# Mutating a nanobody against SdhE

The target is the FAD assembly factor SdhE from Rhodospirillales: MAESLDIRRKRLKLLSHQRGMLETSLLLRAFAERFLPDLNADGLDRYEAVVDALDNDLMDWIVGKTPPPAHIDPGIIEIIKNIRNET

The starting nanobody is: QVKLEESGGGLVQAGGSLRLSCAASGSSLIVFDVGWFRQAPGKEREFVADISLGDDSTYYADSVKGRFTIYRDNYKNTVYLQMNSLKPEDTAVYYCNADNPLFSHPYWGQGTQVTVSS

Computed backbone of the complex, before any changes:
Amino acid sequence: MAESLDIRRKRLKLLSHQRGMLETSLLLRAFAERFLPDLNADGLDRYEAVVDALDNDLMDWIVGKTPPPAHIDPGIIEIIKNIRNET
Amino acid sequence: QVKLEESGGGLVQAGGSLRLSCAASGSSLIVFDVGWFRQAPGKEREFVADISLGDDSTYYADSVKGRFTIYRDNYKNTVYLQMNSLKPEDTAVYYCNADNPLFSHPYWGQGTQVTVSS
């Protein structure tokens, strides 16, 4: 519980870059650059759950093939969908 | 970094109409609650109108109900405030606000002046 929000943001930024799938890596890198500095602690909790997901599951949620499960915040997924639609 | 730019303010006679625009860059506004607030000189910033993310539910301060309408145009990434039947009491700087409960703070525009005479 001693991790500062700044350290947590840096860790999540690093993890956002360390994806095995190119598209999820590009999407999470963009999210991290644009929004991580502005998320509060609850927002960081919800983003971390997304970072912990498998790439295939994440893509299924983003493209709308399956709804995200209860532990995955649909608001975070919607932001990622909007990043994808810009590219 | 979401950036908001208000426009459409100006000088208008009582009973007239104006439409304010809040255009966004850096993110789509569909992922935010977007609202209008206003501040007259020497007064606190007060709520005017809001349109909710997701379902576009709208809320209005009692003082503007029936006269003002907030709506979104996702194609233009812009939120509008249509202001009808303007009164001198509506004179203020109007600010656009984009907020999401997962964020540390809302994003604010620079404001646009509305002045209602006589």
């Amino acid at each position: 519980m001693a991790e500062s929000l700044d350290i947590r943001r840096k860790r999540l930024k690093l993890l956002s870059h360390q994806r095995g799938m190119l598209e999820t890596s590009l999407l999470l890198r963009a999210f991290a650059e644009r929004f991580l500095p502005d998320l509060n602690a609850d927002g960081l909790d919800r983003y971390e759950a997304v970072v912990d997901a498998l790439d295939n599951d994440l893509m299924d949620w983003i493209v709308g093939k399956t709804p995200p499960p209860a532990h995955i915040d649909p608001g975070i997924i919607e932001i990622i969908k909007n990043i994808r639609n810009e590219t | 970094q979401v950036k908001l730019e208000e426009s459409g303010g100006g000088l208008v006679q009582a009973g007239g109409s104006l439409r304010l625009s809040c255009a966004a860059s850096g993110s789509s506004l569909i992922v935010f609650d977007v609202g209008w607030f206003r501040q007259a000189p020497g007064k606190e910033r007060e709520f005017v109108a809001d349109i909710s993310l997701g379902d576009d539910s709208t809320y209005y301060a009692d003082s503007v109900k029936g006269r003002f309408t907030i709506y979104r145009d996702n194609y233009k990434n812009t939120v509008y405030l249509q202001m009808n039947s303007l009164k001198p009491e509506d004179t203020a700087v109007y600010y656009c606000n984009a907020d999401n409960p997962l964020f540390s703070h809302p994003y604010w525009g620079q404001g646009t002046q509305v002045t209602v005479s006589s």

The site is mostly helical, with one stretch running from target Arg34 to Arg46 and another from Asp73 to Glu86. The nanobody's CDR1 and CDR3 loops reach across it. Numbering is sequential along each chain, and residues are the nanobody's unless assigned to the target. All structures and all gains or losses in binding are computed, not measured.

## Variant 1

Q: What does Phe103His + Ser104Thr do in CDR3?

A: Predicted affinity falls sharply, and no reliable pose emerges. In the starting design, Phe103 rests against target Phe35, Asp38, Leu39 and Ile79, while Ser104 hydrogen-bonds to the target backbone. Histidine may be too polar for this largely hydrophobic patch, though threonine's extra methyl could also interfere.

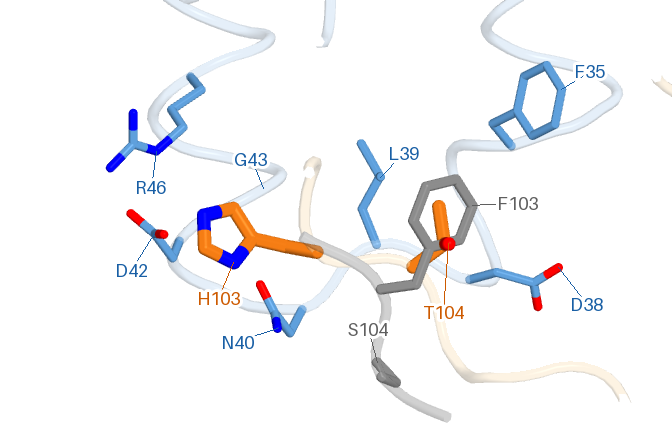
Phe103His + Ser104Thr overlaid on the earlier pose near target Phe35, Asp38 and Leu39, with old side chains gray, new ones orange and target residues blue. The close-ups each come from a single predicted structure, whose polar contacts are dashed; some don't hold up in repeat predictions, and the text doesn't count them.

## Variant 2

Q: How does Ser28Asp + Leu102Arg fare?

A: It is predicted to weaken binding greatly, leaving the placement uncertain. Leu102 normally lies against target Asp42, Gly43, Arg46 and Ile76, and Ser28 against target Asn82. Arginine would bring a long, charged chain beside target Arg46, and aspartate might be repelled by target Glu78.

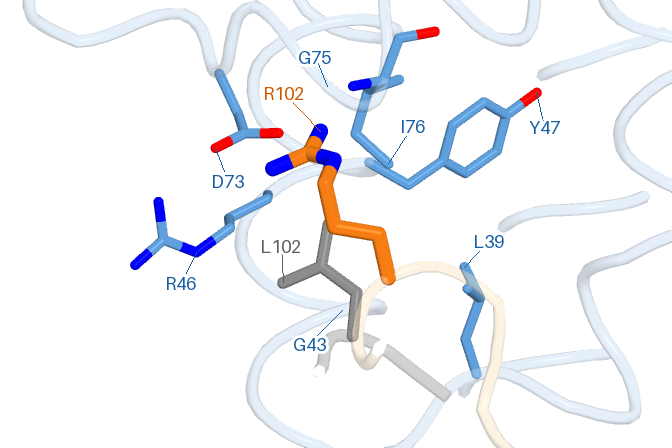
Leu102Arg overlaid on the earlier pose, with target Gly43, Arg46 and Ile76.

## Variant 3

Q: What follows from Val31Leu + Pro101Glu?

A: Predicted affinity holds about level. Leu31 keeps valine's contacts with target Glu78 and Ile79 and extends to Asn82. Glu101 retains the backbone hydrogen bond to target Asn40 and adds a salt bridge to Arg46. The extra contacts bring no evident benefit, so the starting design stays.

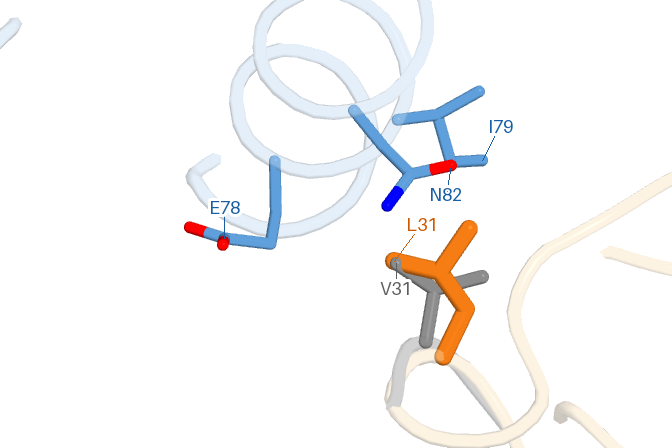
Val31Leu with target Glu78, Ile79 and Asn82.

## Variant 4

Q: What is the effect of Val31Gln + Leu102Gln?

A: Predicted affinity drops steeply, and the complex cannot be modelled with confidence. Val31 and Leu102 present hydrocarbon to target Ile79 and Ile76, respectively. Amides are probably costly to bury there, although either mutation could dominate.

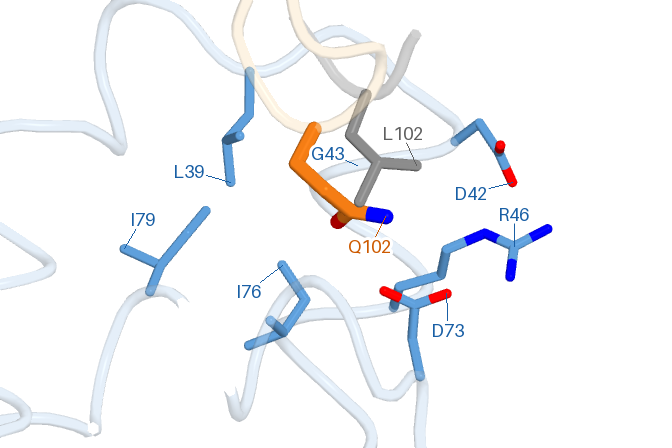
Leu102Gln overlaid on the earlier pose, with target Arg46, Ile76 and Ile79.

## Variant 5

Q: What happens with Leu53Ser + Asp99Arg, in CDR2 and CDR3?

A: Predicted affinity rises, making this the running best. Neither position touches the target consistently, before or after, and Ser104 actually loses a hydrogen bond to the backbone of target Asp38. Contacts do not explain the gain. Added positive charge may suit a site rich in acidic residues, or the loops may settle differently.

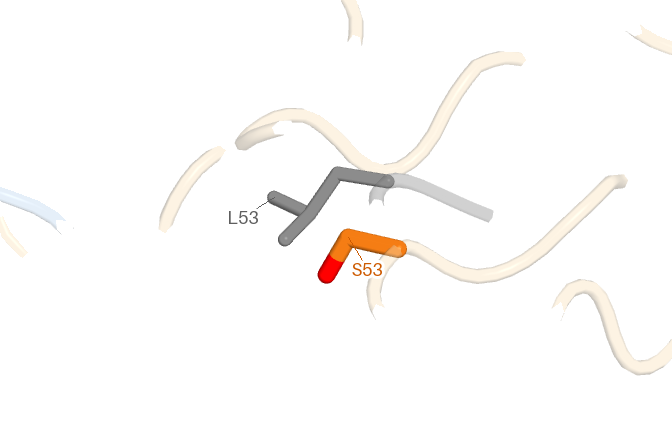
Leu53Ser, with no target residue near enough to draw.

## Variant 6

Q: With those mutations carried forward, what does Pro101Gln + Phe103Tyr do?

A: Binding is predicted to be much weaker, with no dependable pose. Pro101 bonds to target Asn40 through its backbone, and glutamate was tolerated there in variant 3. Suspicion therefore leans toward Tyr103, whose hydroxyl may fit poorly among target Phe35, Leu39 and Ile79.

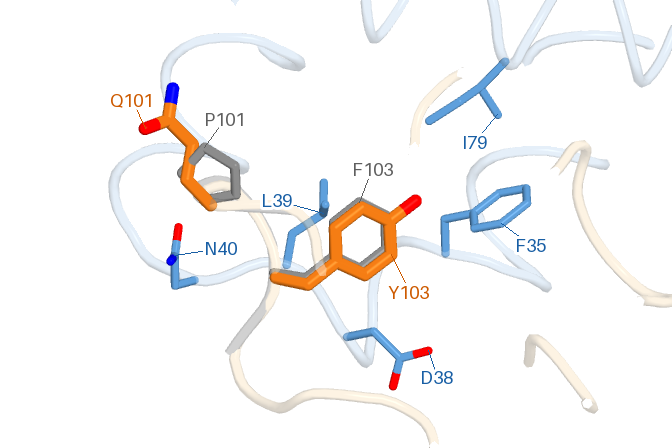
Pro101Gln + Phe103Tyr with target Phe35, Leu39, Asn40 and Ile79.

## Variant 7

Q: How does Leu102Phe + Ser104Gly compare with the running best?

A: Predicted affinity is far lower, and the docking is uncertain. The backbones of Leu102 and Ser104 pair with those of target Asn40 and Asp38. A bulky ring beside target Gly43, or a more flexible loop from glycine, could upset that pairing.

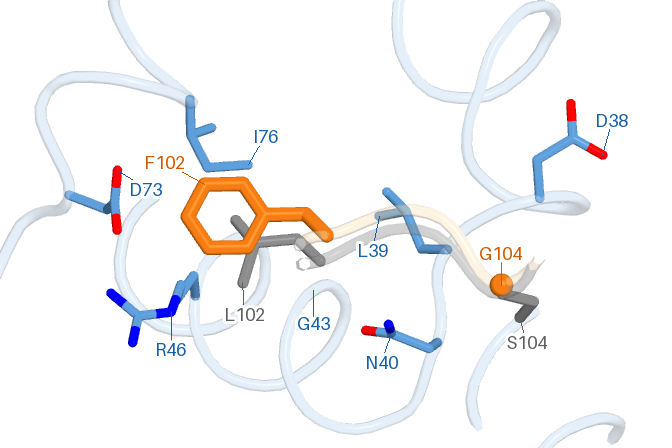
Leu102Phe + Ser104Gly with target Asp38, Asn40, Gly43 and Ile76.

## Variant 8

Q: What comes of Leu102Val + Tyr107Phe?

A: These mutations are predicted to weaken binding severely, and no pose is convincing. Valine is shorter than leucine and may not span the space between target Gly43 and Ile76. Phenylalanine lacks the hydroxyl that lets Tyr107 hydrogen-bond to target Asp38.

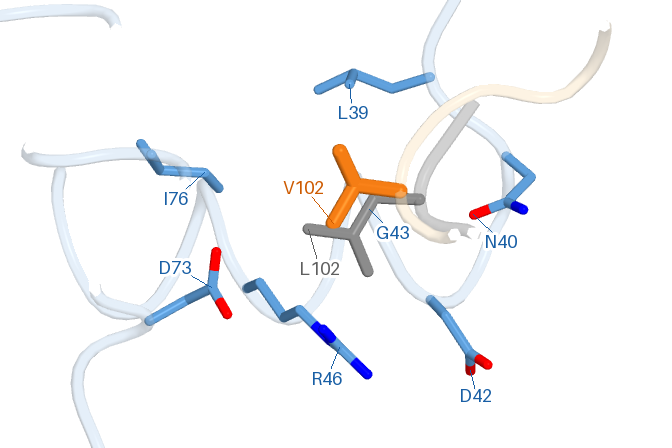
Leu102Val with target Gly43, Arg46 and Ile76.

## Variant 9

Q: What does Ile30Val + Ser104Phe change?

A: Predicted affinity falls. Ile30 leans on target Glu78, which the shorter valine only grazes. Phe104 keeps the backbone pairing with target Asp38 but trades serine's hydrogen bond to the target Asn40 backbone for packing against Leu39 and Asn40. That packing apparently does not repay the losses.

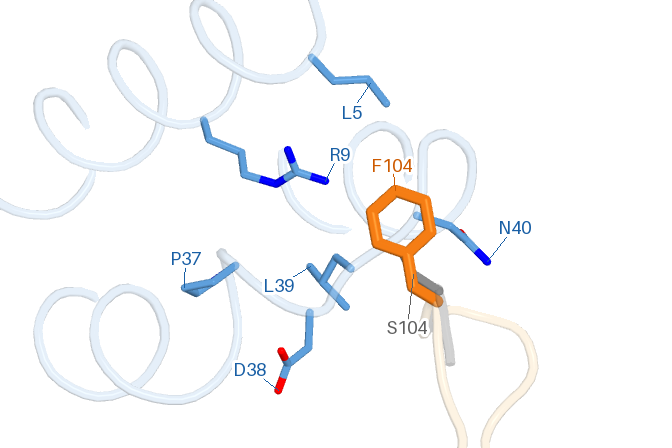
Ser104Phe with target Asp38, Leu39 and Asn40.

## Variant 10

Q: Where does Ser52Arg + Pro101Glu leave the design?

A: Predicted affinity is essentially unchanged, and the running best stands. Position 52, in CDR2, makes no lasting target contact with either side chain. Glu101 preserves the backbone bond to target Asn40, but the salt bridge of variant 3 does not recur, suggesting it is not a firm feature.

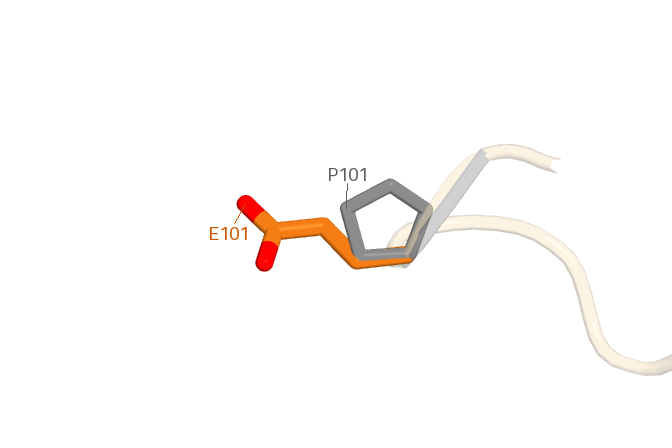
Pro101Glu, with no target residue within drawing range.

## Variant 11

Q: What is the result of Ser104Asn + Tyr107Arg?

A: Binding is predicted to stay about the same, so neither mutation is kept. Asn104 maintains the backbone pairing with target Asp38, while Arg107 loses tyrosine's hold on that residue. The nanobody shifts and gives up backbone bonds to target Arg34. Ser27 now hydrogen-bonds to target Asp38, and Ser28 and Val31 meet target Phe35, which may compensate.

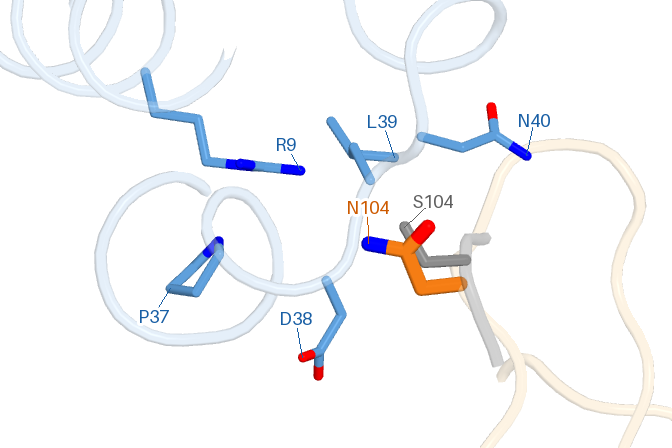
Ser104Asn with target Asp38, Leu39 and Asn40.

## Variant 12

Q: What does Ser28Pro + His105Lys do?

A: Predicted affinity rises sharply, giving a new running best. Where Ser28 touched only target Asn82, Pro28 also lies against Glu78 and Ile79. Its ring plausibly fits this helix face while stiffening CDR1. Elsewhere, Leu102 gains target Asp73 and Phe103 loses target Ile79. Position 105 has no stable target contact either way, but lysine's charge may share the credit.

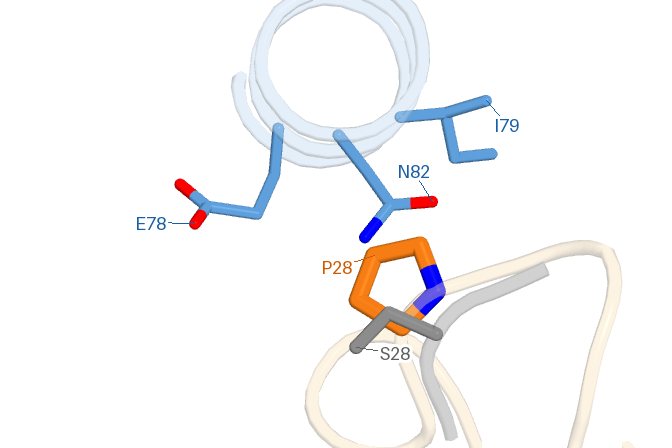
Ser28Pro with target Glu78, Ile79 and Asn82.

## Variant 13

Q: With Pro28 and Lys105 in place, how does Ser27Gln + Tyr107Asn fare?

A: It is predicted to weaken binding substantially. Gln27 touches target Phe35 as serine did, but Asn107 loses both the hydrogen bond and the packing against target Asp38. Losing tyrosine, without the compensating shift of variant 11, is a likely cause.

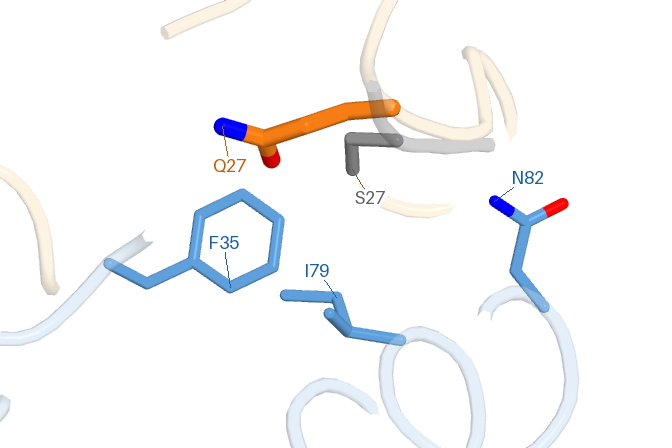
Ser27Gln with target Phe35, Ile79 and Asn82.

## Variant 14

Q: What about Ser27Asp + Tyr107Asn?

A: Predicted affinity falls a long way. Asp27 stays against target Phe35 and adds a salt bridge to Arg34, yet Asn107 again makes no lasting contact. The shared Tyr107Asn is the natural suspect, although polar replacements at 27 may also carry a cost.

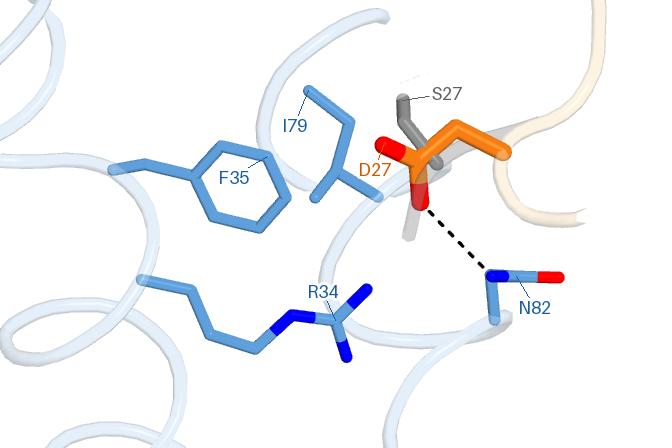
Ser27Asp with target Arg34 and Phe35.

## Variant 15

Q: What follows from Ser27Lys + Leu102Ile?

A: A large drop in affinity is predicted. Lys27 forms a salt bridge with target Asp38, but Tyr107 stops packing there. Ile102 gains target Leu39 while losing Asp42 and Asp73, and Phe103 loses its backbone bond to target Asn40. Isoleucine branches closer to the backbone than leucine, which may unsettle CDR3.

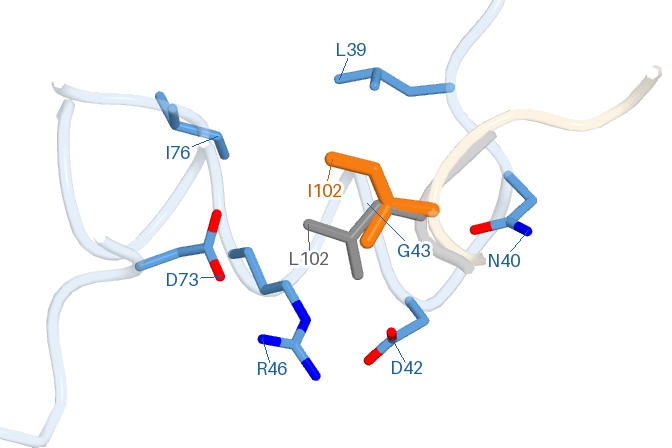
Leu102Ile with target Leu39, Asp42, Asp73 and Ile76.

## Variant 16

Q: What is the effect of Val31Leu + Ser104Ala?

A: Binding is predicted to weaken. Leu31 meets the same target residues as valine, Gly75, Glu78 and Ile79, and Ala104 retains the backbone pairing with target Asp38. However, Pro28 loses target Glu78 and Leu102 loses target Asp73. Leucine, tolerated in variant 3, may now crowd Pro28, or serine's hydroxyl may be missed.

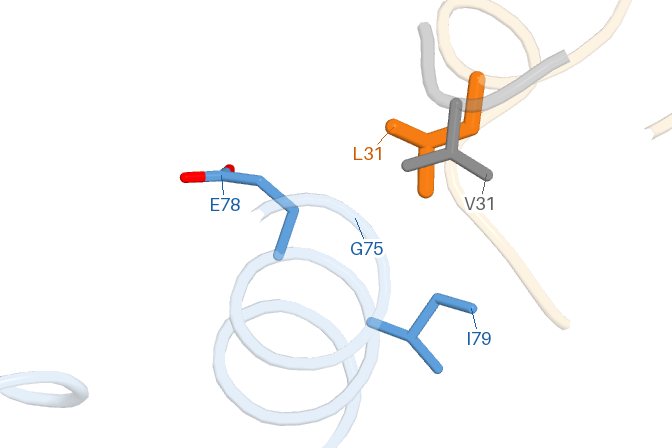
Val31Leu with target Gly75, Glu78 and Ile79.

## Variant 17

Q: How does Ser27Ile + Ser52Arg compare?

A: It is predicted to strengthen binding and becomes the running best. Ile27 offers target Phe35 a larger hydrophobic surface than serine did. Val2 now meets target Arg34, and Phe103 regains target Ile79 as Val31 leaves it, though Phe103 loses its bond to target Asn40. Isoleucine is a plausible source of the gain, but Arg52, still without steady contacts, may help through charge.

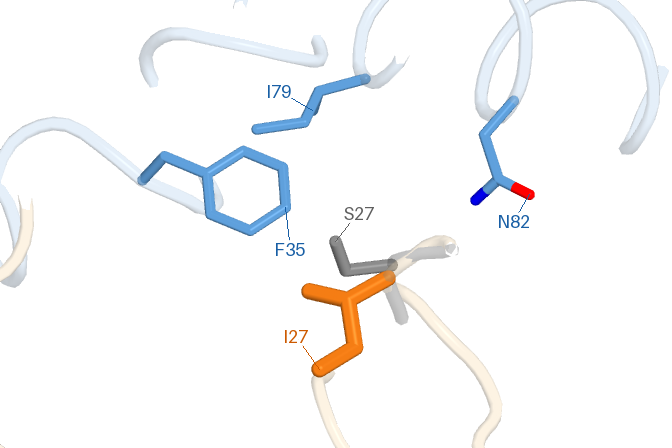
Ser27Ile with target Phe35, Ile79 and Asn82.

## Variant 18

Q: What does Ile27Ser + Pro28Ile do to that design?

A: Predicted affinity falls steeply. Ile28 moves onto target Phe35, abandoning proline's contacts with target Glu78, Ile79 and Asn82, while Ser27 only brushes target Asn82 and Glu86. Val2 and Gly26 both let go of target Arg34. CDR1 appears to rearrange, suggesting that proline supplies shape as well as hydrophobic surface.

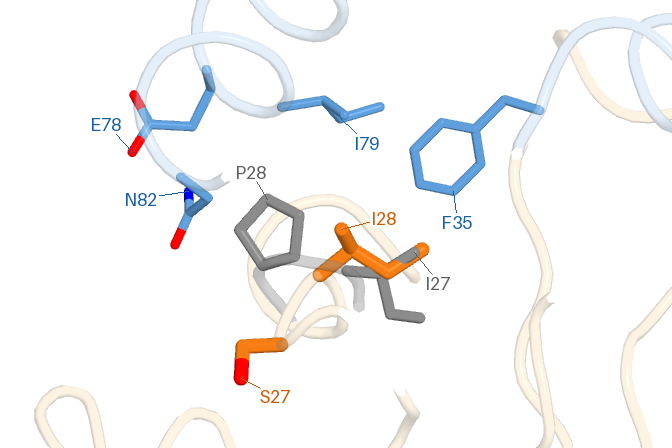
Ile27Ser + Pro28Ile with target Phe35, Glu78, Ile79 and Asn82.

## What SdhE wants from a binder

The best design overall is variant 17: QVKLEESGGGLVQAGGSLRLSCAASGIPLIVFDVGWFRQAPGKEREFVADIRSGDDSTYYADSVKGRFTIYRDNYKNTVYLQMNSLKPEDTAVYYCNARNPLFSKPYWGQGTQVTVSS

It carries Ser27Ile + Ser28Pro + Ser52Arg + Leu53Ser + Asp99Arg + His105Lys. Its interface is modelled with confidence, and its predicted affinity is far above that of the starting nanobody.

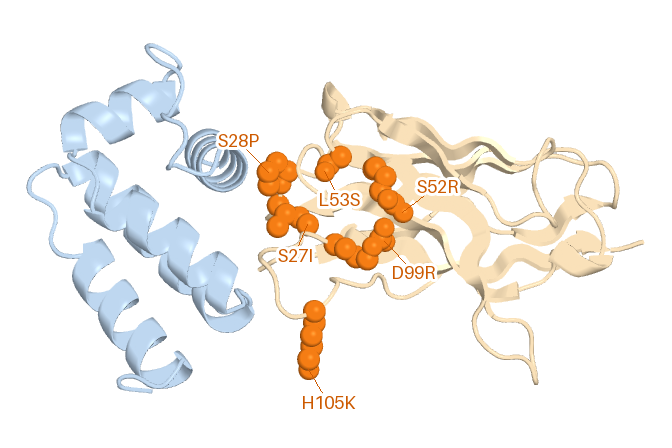
The final complex, with the target pale blue, the nanobody pale orange and side chains that differ from the start as orange spheres.

Every mutation came paired with another, so preferences at single positions remain inferences. In CDR3, the predictions favor leucine at 102 against target Gly43, Arg46 and Ile76, and phenylalanine at 103 against target Phe35, Leu39 and Ile79. Every variant replacing either, however conservatively, has much lower predicted affinity. Backbone bonds from 101, 102 and 104 to target Asn40 and Asp38 anchor this loop, with serine a sound choice at 104 and tyrosine at 107 gripping target Asp38.

In CDR1, the predictions favor hydrophobic isoleucine at 27 on target Phe35, rigid proline at 28 on the target Glu78 to Asn82 helix face, and isoleucine and valine at 30 and 31 beside target Glu78. Positive charge outside the direct contacts, at 52, 99 and 105, accompanies each predicted gain. The predictions argue against polar replacements in the hydrophobic contacts, shortening Tyr107 to asparagine, and counting on new salt bridges, since no variant that forms one has higher predicted affinity.